# An antibody against a carrier domain-containing protein

Let's begin with the surface our antibody covers: an acidic stretch of helix, with exposed hydrophobic side chains and a loop alongside. It belongs to a carrier domain-containing protein from Candidatus Gottesmanbacteria, possibly shown here as just one domain.

The target: MDNYKAVKKILSDKFGVSDENITPEADLTGDLNLANLEINDLMALIAREFKLTFSDTDTISPQTVNDLLDIIEEFGEGI

The starting antibody Fv: VH: EVQLVESGGGLVQPGGSLRLSCAASGFTFSERHMSWVRQAPGKGLEWVSVIEKDGSTNYADSVKGRFTISRHNSKNTLYLQMNSLRAEDTAVYYCARGRRFLSVWGQGTTVTVSS VL: DIVMTQSPSFLSASVGDRVTITCRASQGNISATLAWYQQKPGKAPKLLIYAASALLSGVPSRFSGSGSGTEFTLTISSLQPEDFATYYCQQADSYGRATFGQGTKLEIK

A model of the two together, with the target as the first chain:
Amino acid sequence: MDNYKAVKKILSDKFGVSDENITPEADLTGDLNLANLEINDLMALIAREFKLTFSDTDTISPQTVNDLLDIIEEFGEGI
Amino acid sequence: EVQLVESGGGLVQPGGSLRLSCAASGFTFSERHMSWVRQAPGKGLEWVSVIEKDGSTNYADSVKGRFTISRHNSKNTLYLQMNSLRAEDTAVYYCARGRRFLSVWGQGTTVTVSS
Amino acid sequence: DIVMTQSPSFLSASVGDRVTITCRASQGNISATLAWYQQKPGKAPKLLIYAASALLSGVPSRFSGSGSGTEFTLTISSLQPEDFATYYCQQADSYGRATFGQGTKLEIK
Repeated sequence: MDNYKAVKKILSDKFGVSDENITPEADLTGDLNLANLEINDLMALIAREFKLTFSDTDTISPQTVNDLLDIIEEFGEGI
Repeated sequence: EVQLVESGGGLVQPGGSLRLSCAASGFTFSERHMSWVRQAPGKGLEWVSVIEKDGSTNYADSVKGRFTISRHNSKNTLYLQMNSLRAEDTAVYYCARGRRFLSVWGQGTTVTVSS
Repeated sequence: DIVMTQSPSFLSASVGDRVTITCRASQGNISATLAWYQQKPGKAPKLLIYAASALLSGVPSRFSGSGSGTEFTLTISSLQPEDFATYYCQQADSYGRATFGQGTKLEIK
């Protein structure tokens, strides 16, 4: 499963985001309606699923799905 | 080992053209975004261009219309075609792996635009 | 365009010192795209920190990044001789258009 499909599945399964709203350009707050606490939870889950190391997930505030994909693509491990 | 090696730099007159190459090894080139970044003598870093793994491109305003980034996936090679060169294009040109986070850099190739 | 401003532009410090470099973005919430690079004279830059606070594998633990919103900090907890270099912060948008700070040159006192 490519990283985009994996992120879509996390967003739909864990956060209830409709698949049709998920695009690489989608704004996490504006387009996907995620609150700041949900984005913090998302970052912790992304770190665990892709074996990324963050000093403090509260420091990371992605705006779009592409922000997540760029981190995962360059530094993550596959599912 | 992951490696990027630039070539094609040199001395060229204003209005001239030059083609830079970047040979990649140690990773699956076709699955990675690639970028060019330049550094004028004694100055900071300036992003020049990116080509995504799907072939989409973007350019800094200072080079748009004059420079063309391209890639040849089966040759593991990134290119920068530079036309209508100006004195302010004088710099070391680095190729780098990535779109946002430039995780691997080449050693750079020097382009000098002078009469 | 987002302007990245580093402070200070020049820093003189001794081995063993704690060093802090600040990077401020003119706008936005850029922590997920914020990176720090180290460049020694005559060498290519090296990525140190991505996503504001994530250390790249192989980077010494004395380096750390923090910050959120528009203000970010690179800290070296105990300066070593090999850390004398120029440091750049960088952000990039979703199209990969990047902006670097002007750089902070860290020199031995």

H: and L: mark heavy- and light-chain residues, numbered sequentially along each chain; unprefixed residues are the target's. At the outset, the heavy chain faces D67, D70, E73 and E74, while both chains meet around F75. Every structure and binding outcome here is computed, not measured.

## H:F101L

We start in CDR-H3, where H:F101 rests against F75. Under H:F101L, the interface is predicted to become weaker. No reliable pose emerges, so we can only suspect that leucine is a poor substitute for ring-to-ring packing. The starting design remains the current lead.

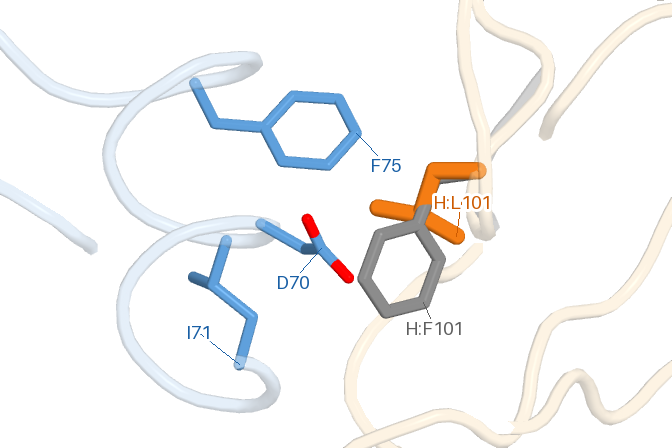
H:F101L overlaid on the earlier pose near D70, I71 and F75, with the old side chain gray, the new one orange and target residues blue. The close-ups each come from a single predicted structure, whose polar contacts are dashed; the discussion ignores those that don't recur across predictions.

## H:R97K

In the same loop, H:R97 forms a salt bridge with E74. With lysine here, interaction with the target is expected to be disfavoured. Again the pose is uncertain; perhaps E74 needs arginine's reach or its broad guanidinium group. We keep arginine.

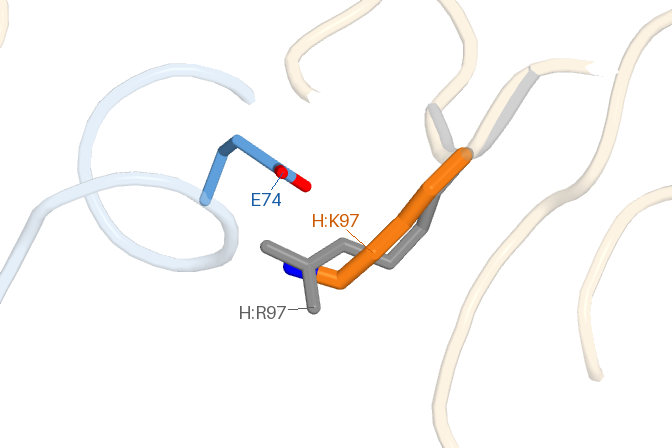
H:R97K overlaid on the earlier pose beside E74.

## H:R99K

Now the same swap at H:R99, which pairs with D70. The mutation is predicted to be strongly favorable for binding, and this mutant becomes the current lead. Lysine keeps the salt bridge, so that contact alone doesn't explain the gain. Its smaller charged tip may fit more comfortably.

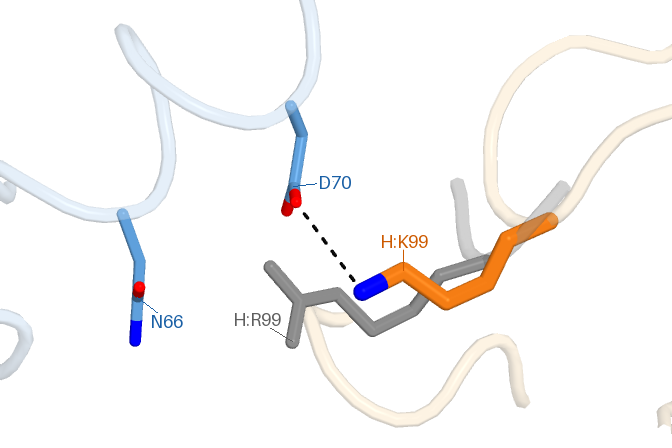
H:R99K with N66 and D70.

## H:R100P and H:S103T

Still in CDR-H3, H:R100 pairs with D67 and D70, and H:S103 hydrogen-bonds to E74. Under both mutations, the modelled interface becomes much weaker. Threonine keeps the hydrogen bond and reaches F75, but proline offers D70 only packing. Lost charge is a plausible cause, though we can't separate the mutations, and we take neither.

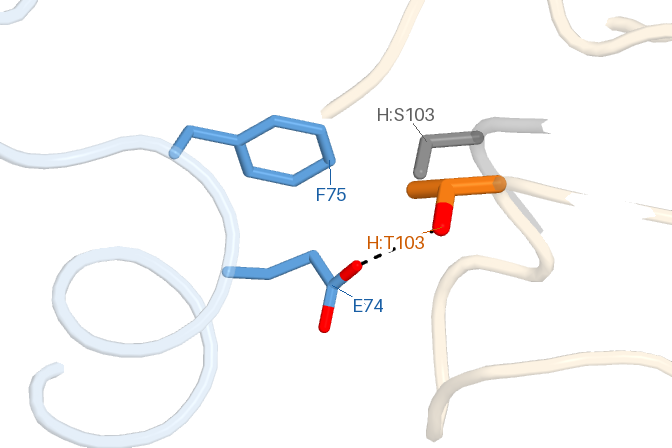
H:S103T with E74 and F75.

## H:E52S and H:K99R

H:E52, in CDR-H2, has no consistent target contact; H:K99 pairs with D70. In this mutant, the predicted interaction is heavily disfavoured. Serine makes no lasting contact either, and arginine still bridges to D70. Undoing the earlier lysine gain could account for the drop, leaving serine's effect unknown. The current lead stands.

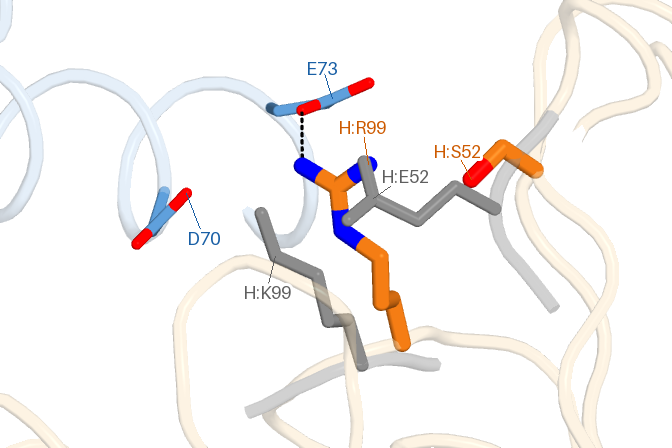
H:K99R and H:E52S with D70 and E73.

## L:Y50T

Let's cross to the light-chain framework, where L:Y50 lies against F54 and F75 in the current lead. Threonine is predicted to be highly unfavorable for binding. The mutant has no dependable pose, but a short polar side chain probably cannot cover those rings. Tyrosine stays.

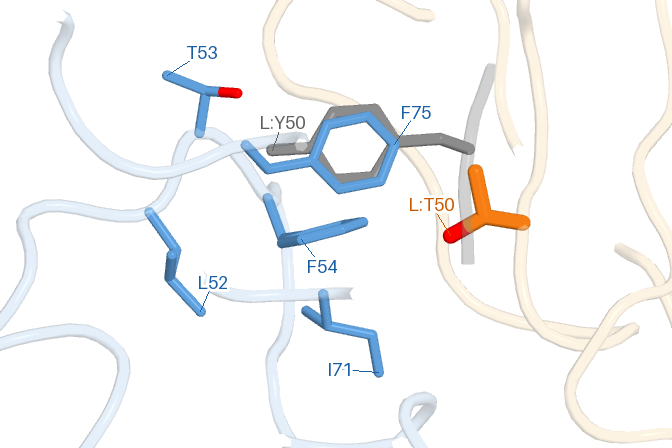
L:Y50T with L52, F54, I71 and F75.

## L:Y50V

What about hydrophobic valine against the same phenylalanines? The interface is expected to become much weaker, so we pass. Valine touches both, and CDR-L2 gains backbone hydrogen bonds, but H:F101 loses I71 and L:S31 loses S61. The smaller residue seems to shift how the antibody sits.

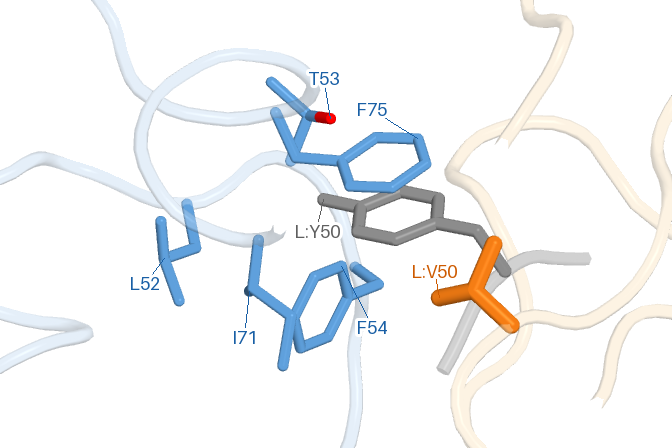
L:Y50V with F54, I71 and F75.

## L:Y50M

Methionine puts a long, flexible chain where tyrosine meets F54 and F75. The computed interaction is strongly disfavoured, and we leave it. Methionine trades F54 for I71, while H:R97 loses its salt bridge to E74. Repacking here apparently disturbs the heavy chain's contacts too.

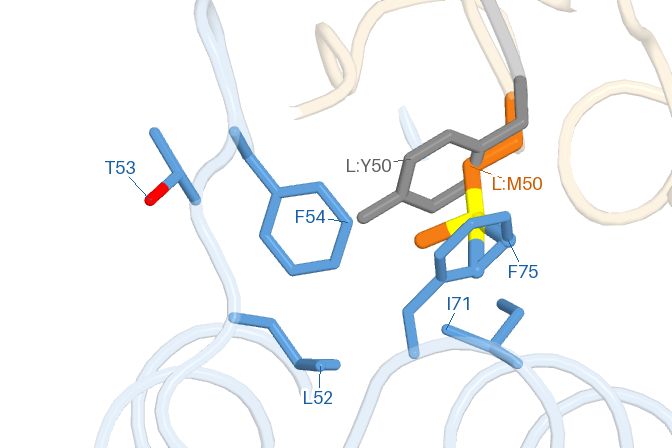
L:Y50M with F54, I71 and F75.

## L:S53K

In CDR-L2, L:S53 hydrogen-bonds to T59 and, through backbone, to S55. Lysine is predicted to be very unfavorable for binding. It only grazes T59, and L:S31 loses its bond to S61. A long, charged residue may not fit against this loop, so serine stays.

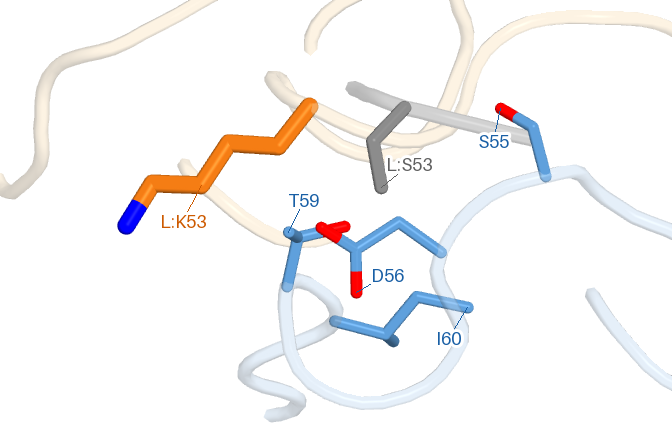
L:S53K with S55, D56, T59 and I60.

## L:Y50F

Back at L:Y50, against F54 and F75, we remove just the hydroxyl. The modelled interface becomes far weaker. Phenylalanine packs against I71 and F75, leaving F54. The hydroxyl may help position the ring, although no hydrogen bond to the target explains this. We retain tyrosine.

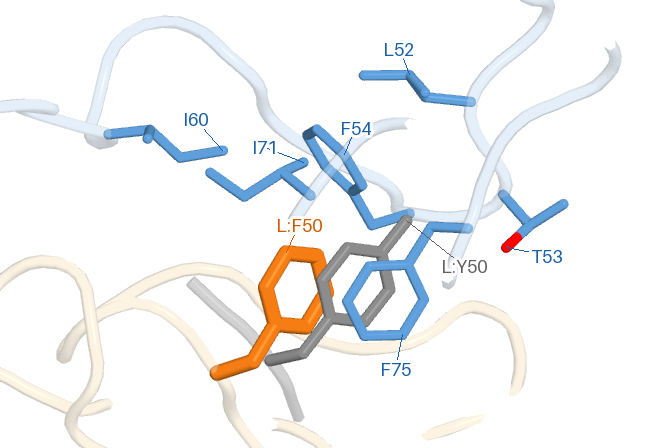
L:Y50F with F54, I60, I71 and F75.

## H:S103H

H:S103 sits snugly against E74 and hydrogen-bonds to it. With histidine, interaction is expected to be sharply disfavoured. The ring merely brushes E74 and F75, and the hydrogen bond disappears. It is probably too bulky for this spot, and we keep serine.

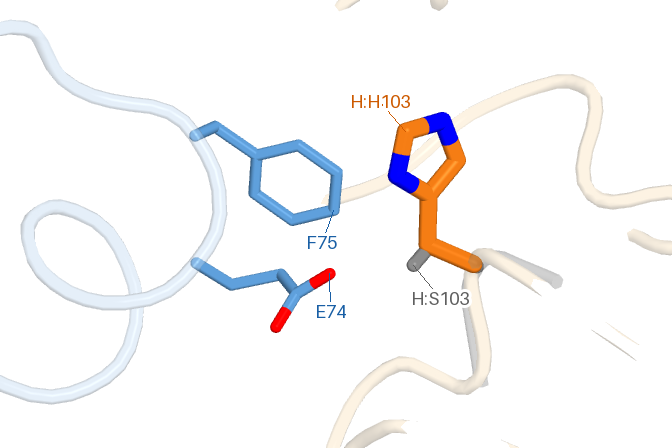
H:S103H with E74 and F75.

## H:K53N and L:N29E

H:K53 in CDR-H2 pairs with E73, while L:N29 in CDR-L1 hardly reaches Q63. Together, these mutations are predicted to be unfavorable for binding. Asparagine replaces the salt bridge with a hydrogen bond, and glutamate packs against Q63. Each makes the antibody more negative against an acidic target, so either could contribute. Neither is kept.

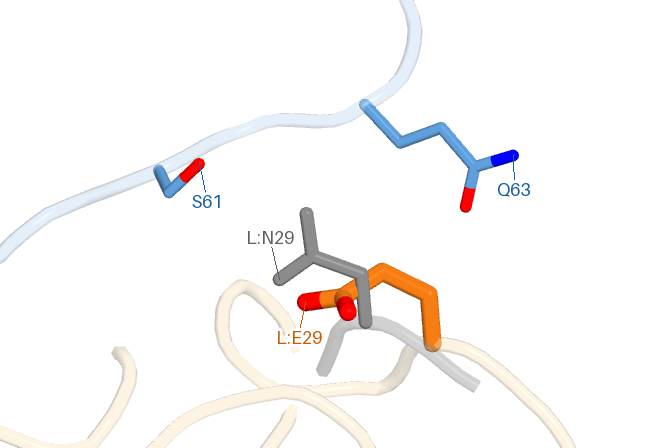
L:N29E with S61 and Q63.

## H:R32Y

In CDR-H1, H:R32 holds E74 by both salt bridge and backbone hydrogen bond. Under H:R32Y, the predicted interface becomes much weaker. Tyrosine scarcely contacts E74, and losing those polar interactions is the likely cost. Arginine stays.

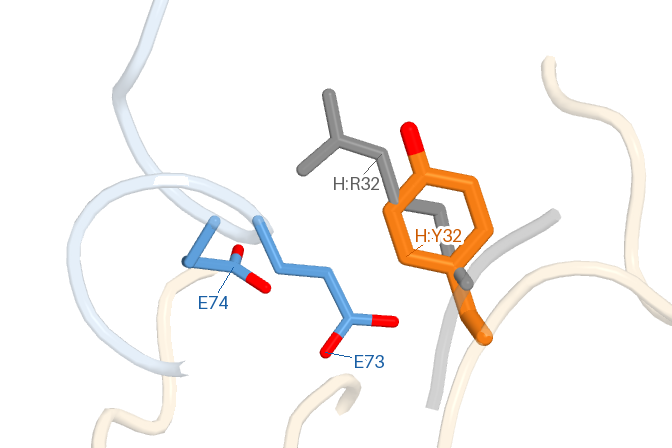
H:R32Y with E73 and E74.

## L:Y50H

Histidine offers a smaller, polar ring at tyrosine's seat against F54 and F75. Interaction is predicted to be strongly disfavoured. Without a trustworthy pose we can't trace contacts, but a ring with polarity is apparently not enough. The current lead is unchanged.

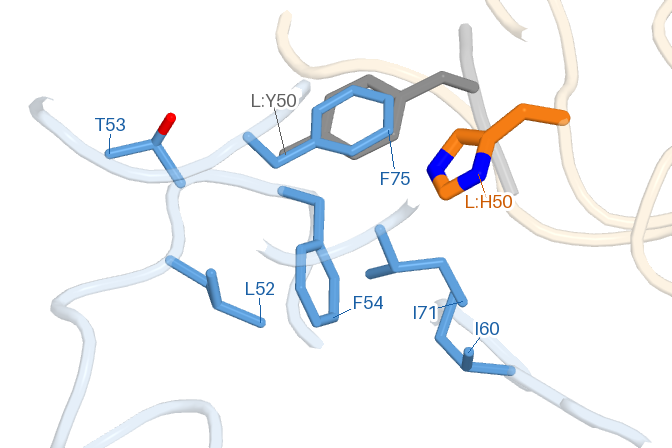
L:Y50H with F54, I71 and F75.

## H:K99R and L:S53K

Here we change both H:K99, the partner of D70, and L:S53, which bonds to S55 and T59. The combination is computed to be highly unfavorable for binding, and we drop it. Arginine keeps the salt bridge, lysine only skims D58 and T59, and contacts with F54, S61 and I71 are lost nearby. This fits how each residue fares separately.

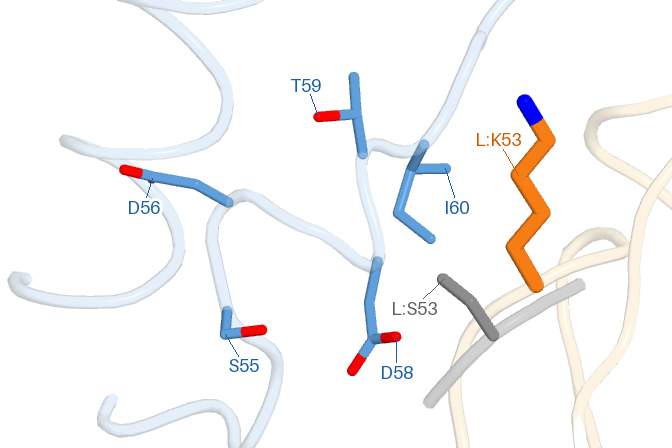
L:S53K with S55, D58, T59 and I60.

## H:H33N and L:S53V

H:H33, in CDR-H1, packs against and hydrogen-bonds to E73; L:S53 bonds to S55 and T59. Under this pair, the interface is predicted to become stronger, and both mutations enter the current lead. Asparagine keeps the hydrogen bond, and valine packs against D58 and I60. Meanwhile L:S94 gains packing with N66 and a hydrogen bond to D70. Compact hydrophobic contact may suit I60, but neither mutation can claim the gain alone.

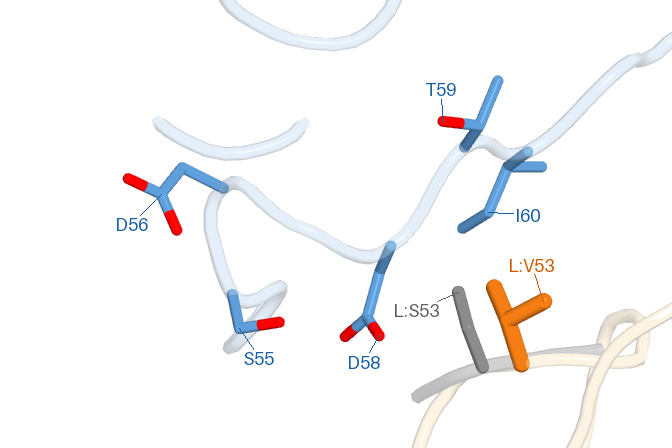
L:S53V with D58, T59 and I60.

## H:R100K

H:R100 bridges to D67 and D70. With lysine, the modelled interaction is heavily disfavoured. Those salt bridges survive, yet H:K99 loses D70, L:V53 loses D58 and L:S94 loses N66. Arginine may hold a geometry that the surrounding contacts depend on, and we keep it.

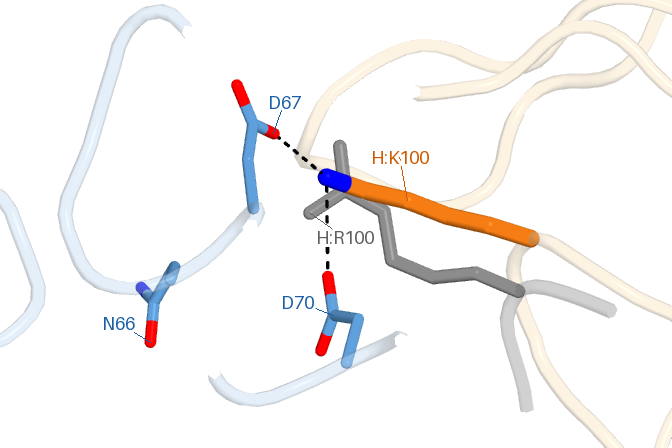
H:R100K with N66, D67 and D70.

## H:G98E and L:Y50V

H:G98, in CDR-H3, lies just within reach of E74, and L:Y50 packs against F54 and F75. These mutations are predicted to be very unfavorable for binding, so neither is adopted. Valine still touches both rings, but glutamate crowds E74, whose salt bridges to H:R32 and H:R97 vanish. Repulsion is plausible, though valine was already costly by itself.

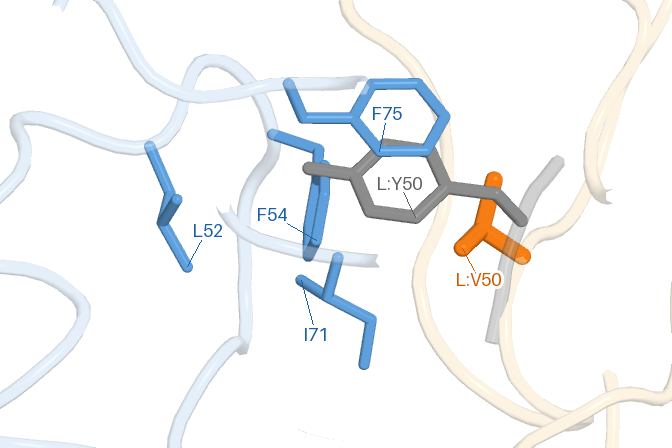
L:Y50V with L52, F54, I71 and F75.

## What this target wants

The best design carries H:R99K, H:H33N and L:S53V. Its interface is confidently modelled, and its predicted binding is far better than at the start.

Its sequence: VH: EVQLVESGGGLVQPGGSLRLSCAASGFTFSERNMSWVRQAPGKGLEWVSVIEKDGSTNYADSVKGRFTISRHNSKNTLYLQMNSLRAEDTAVYYCARGKRFLSVWGQGTTVTVSS VL: DIVMTQSPSFLSASVGDRVTITCRASQGNISATLAWYQQKPGKAPKLLIYAAVALLSGVPSRFSGSGSGTEFTLTISSLQPEDFATYYCQQADSYGRATFGQGTKLEIK

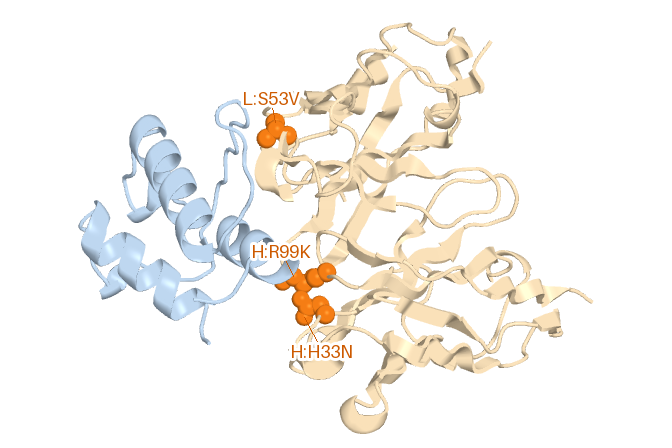
The whole final complex, with the target pale blue, the binder pale orange and side chains that differ from the start as orange spheres.

So what do the predictions favor? First, positive charge along the acidic helix: H:R32 and H:R97 at E74, H:K53 at E73, H:K99 at D70, and H:R100 at D67 and D70. The particular side chain matters, with lysine preferred at H:99 and arginine at H:97 and H:100. Small polar residues, H:N33, H:S103 and L:S94, supply hydrogen bonds around them.

Second, they favor aromatic packing around F75, with H:F101 also reaching I71 and L:Y50 also reaching F54. No replacement tried matches that tyrosine, even phenylalanine. Beside the target's loop, compact L:V53 fits against I60, though its benefit appears only together with H:N33.

Finally, the predictions argue against lysine at L:53, bulk at H:103 and, more tentatively, added acids near this negative surface. They also warn that a mutation can keep its own contacts while costing its neighbours theirs.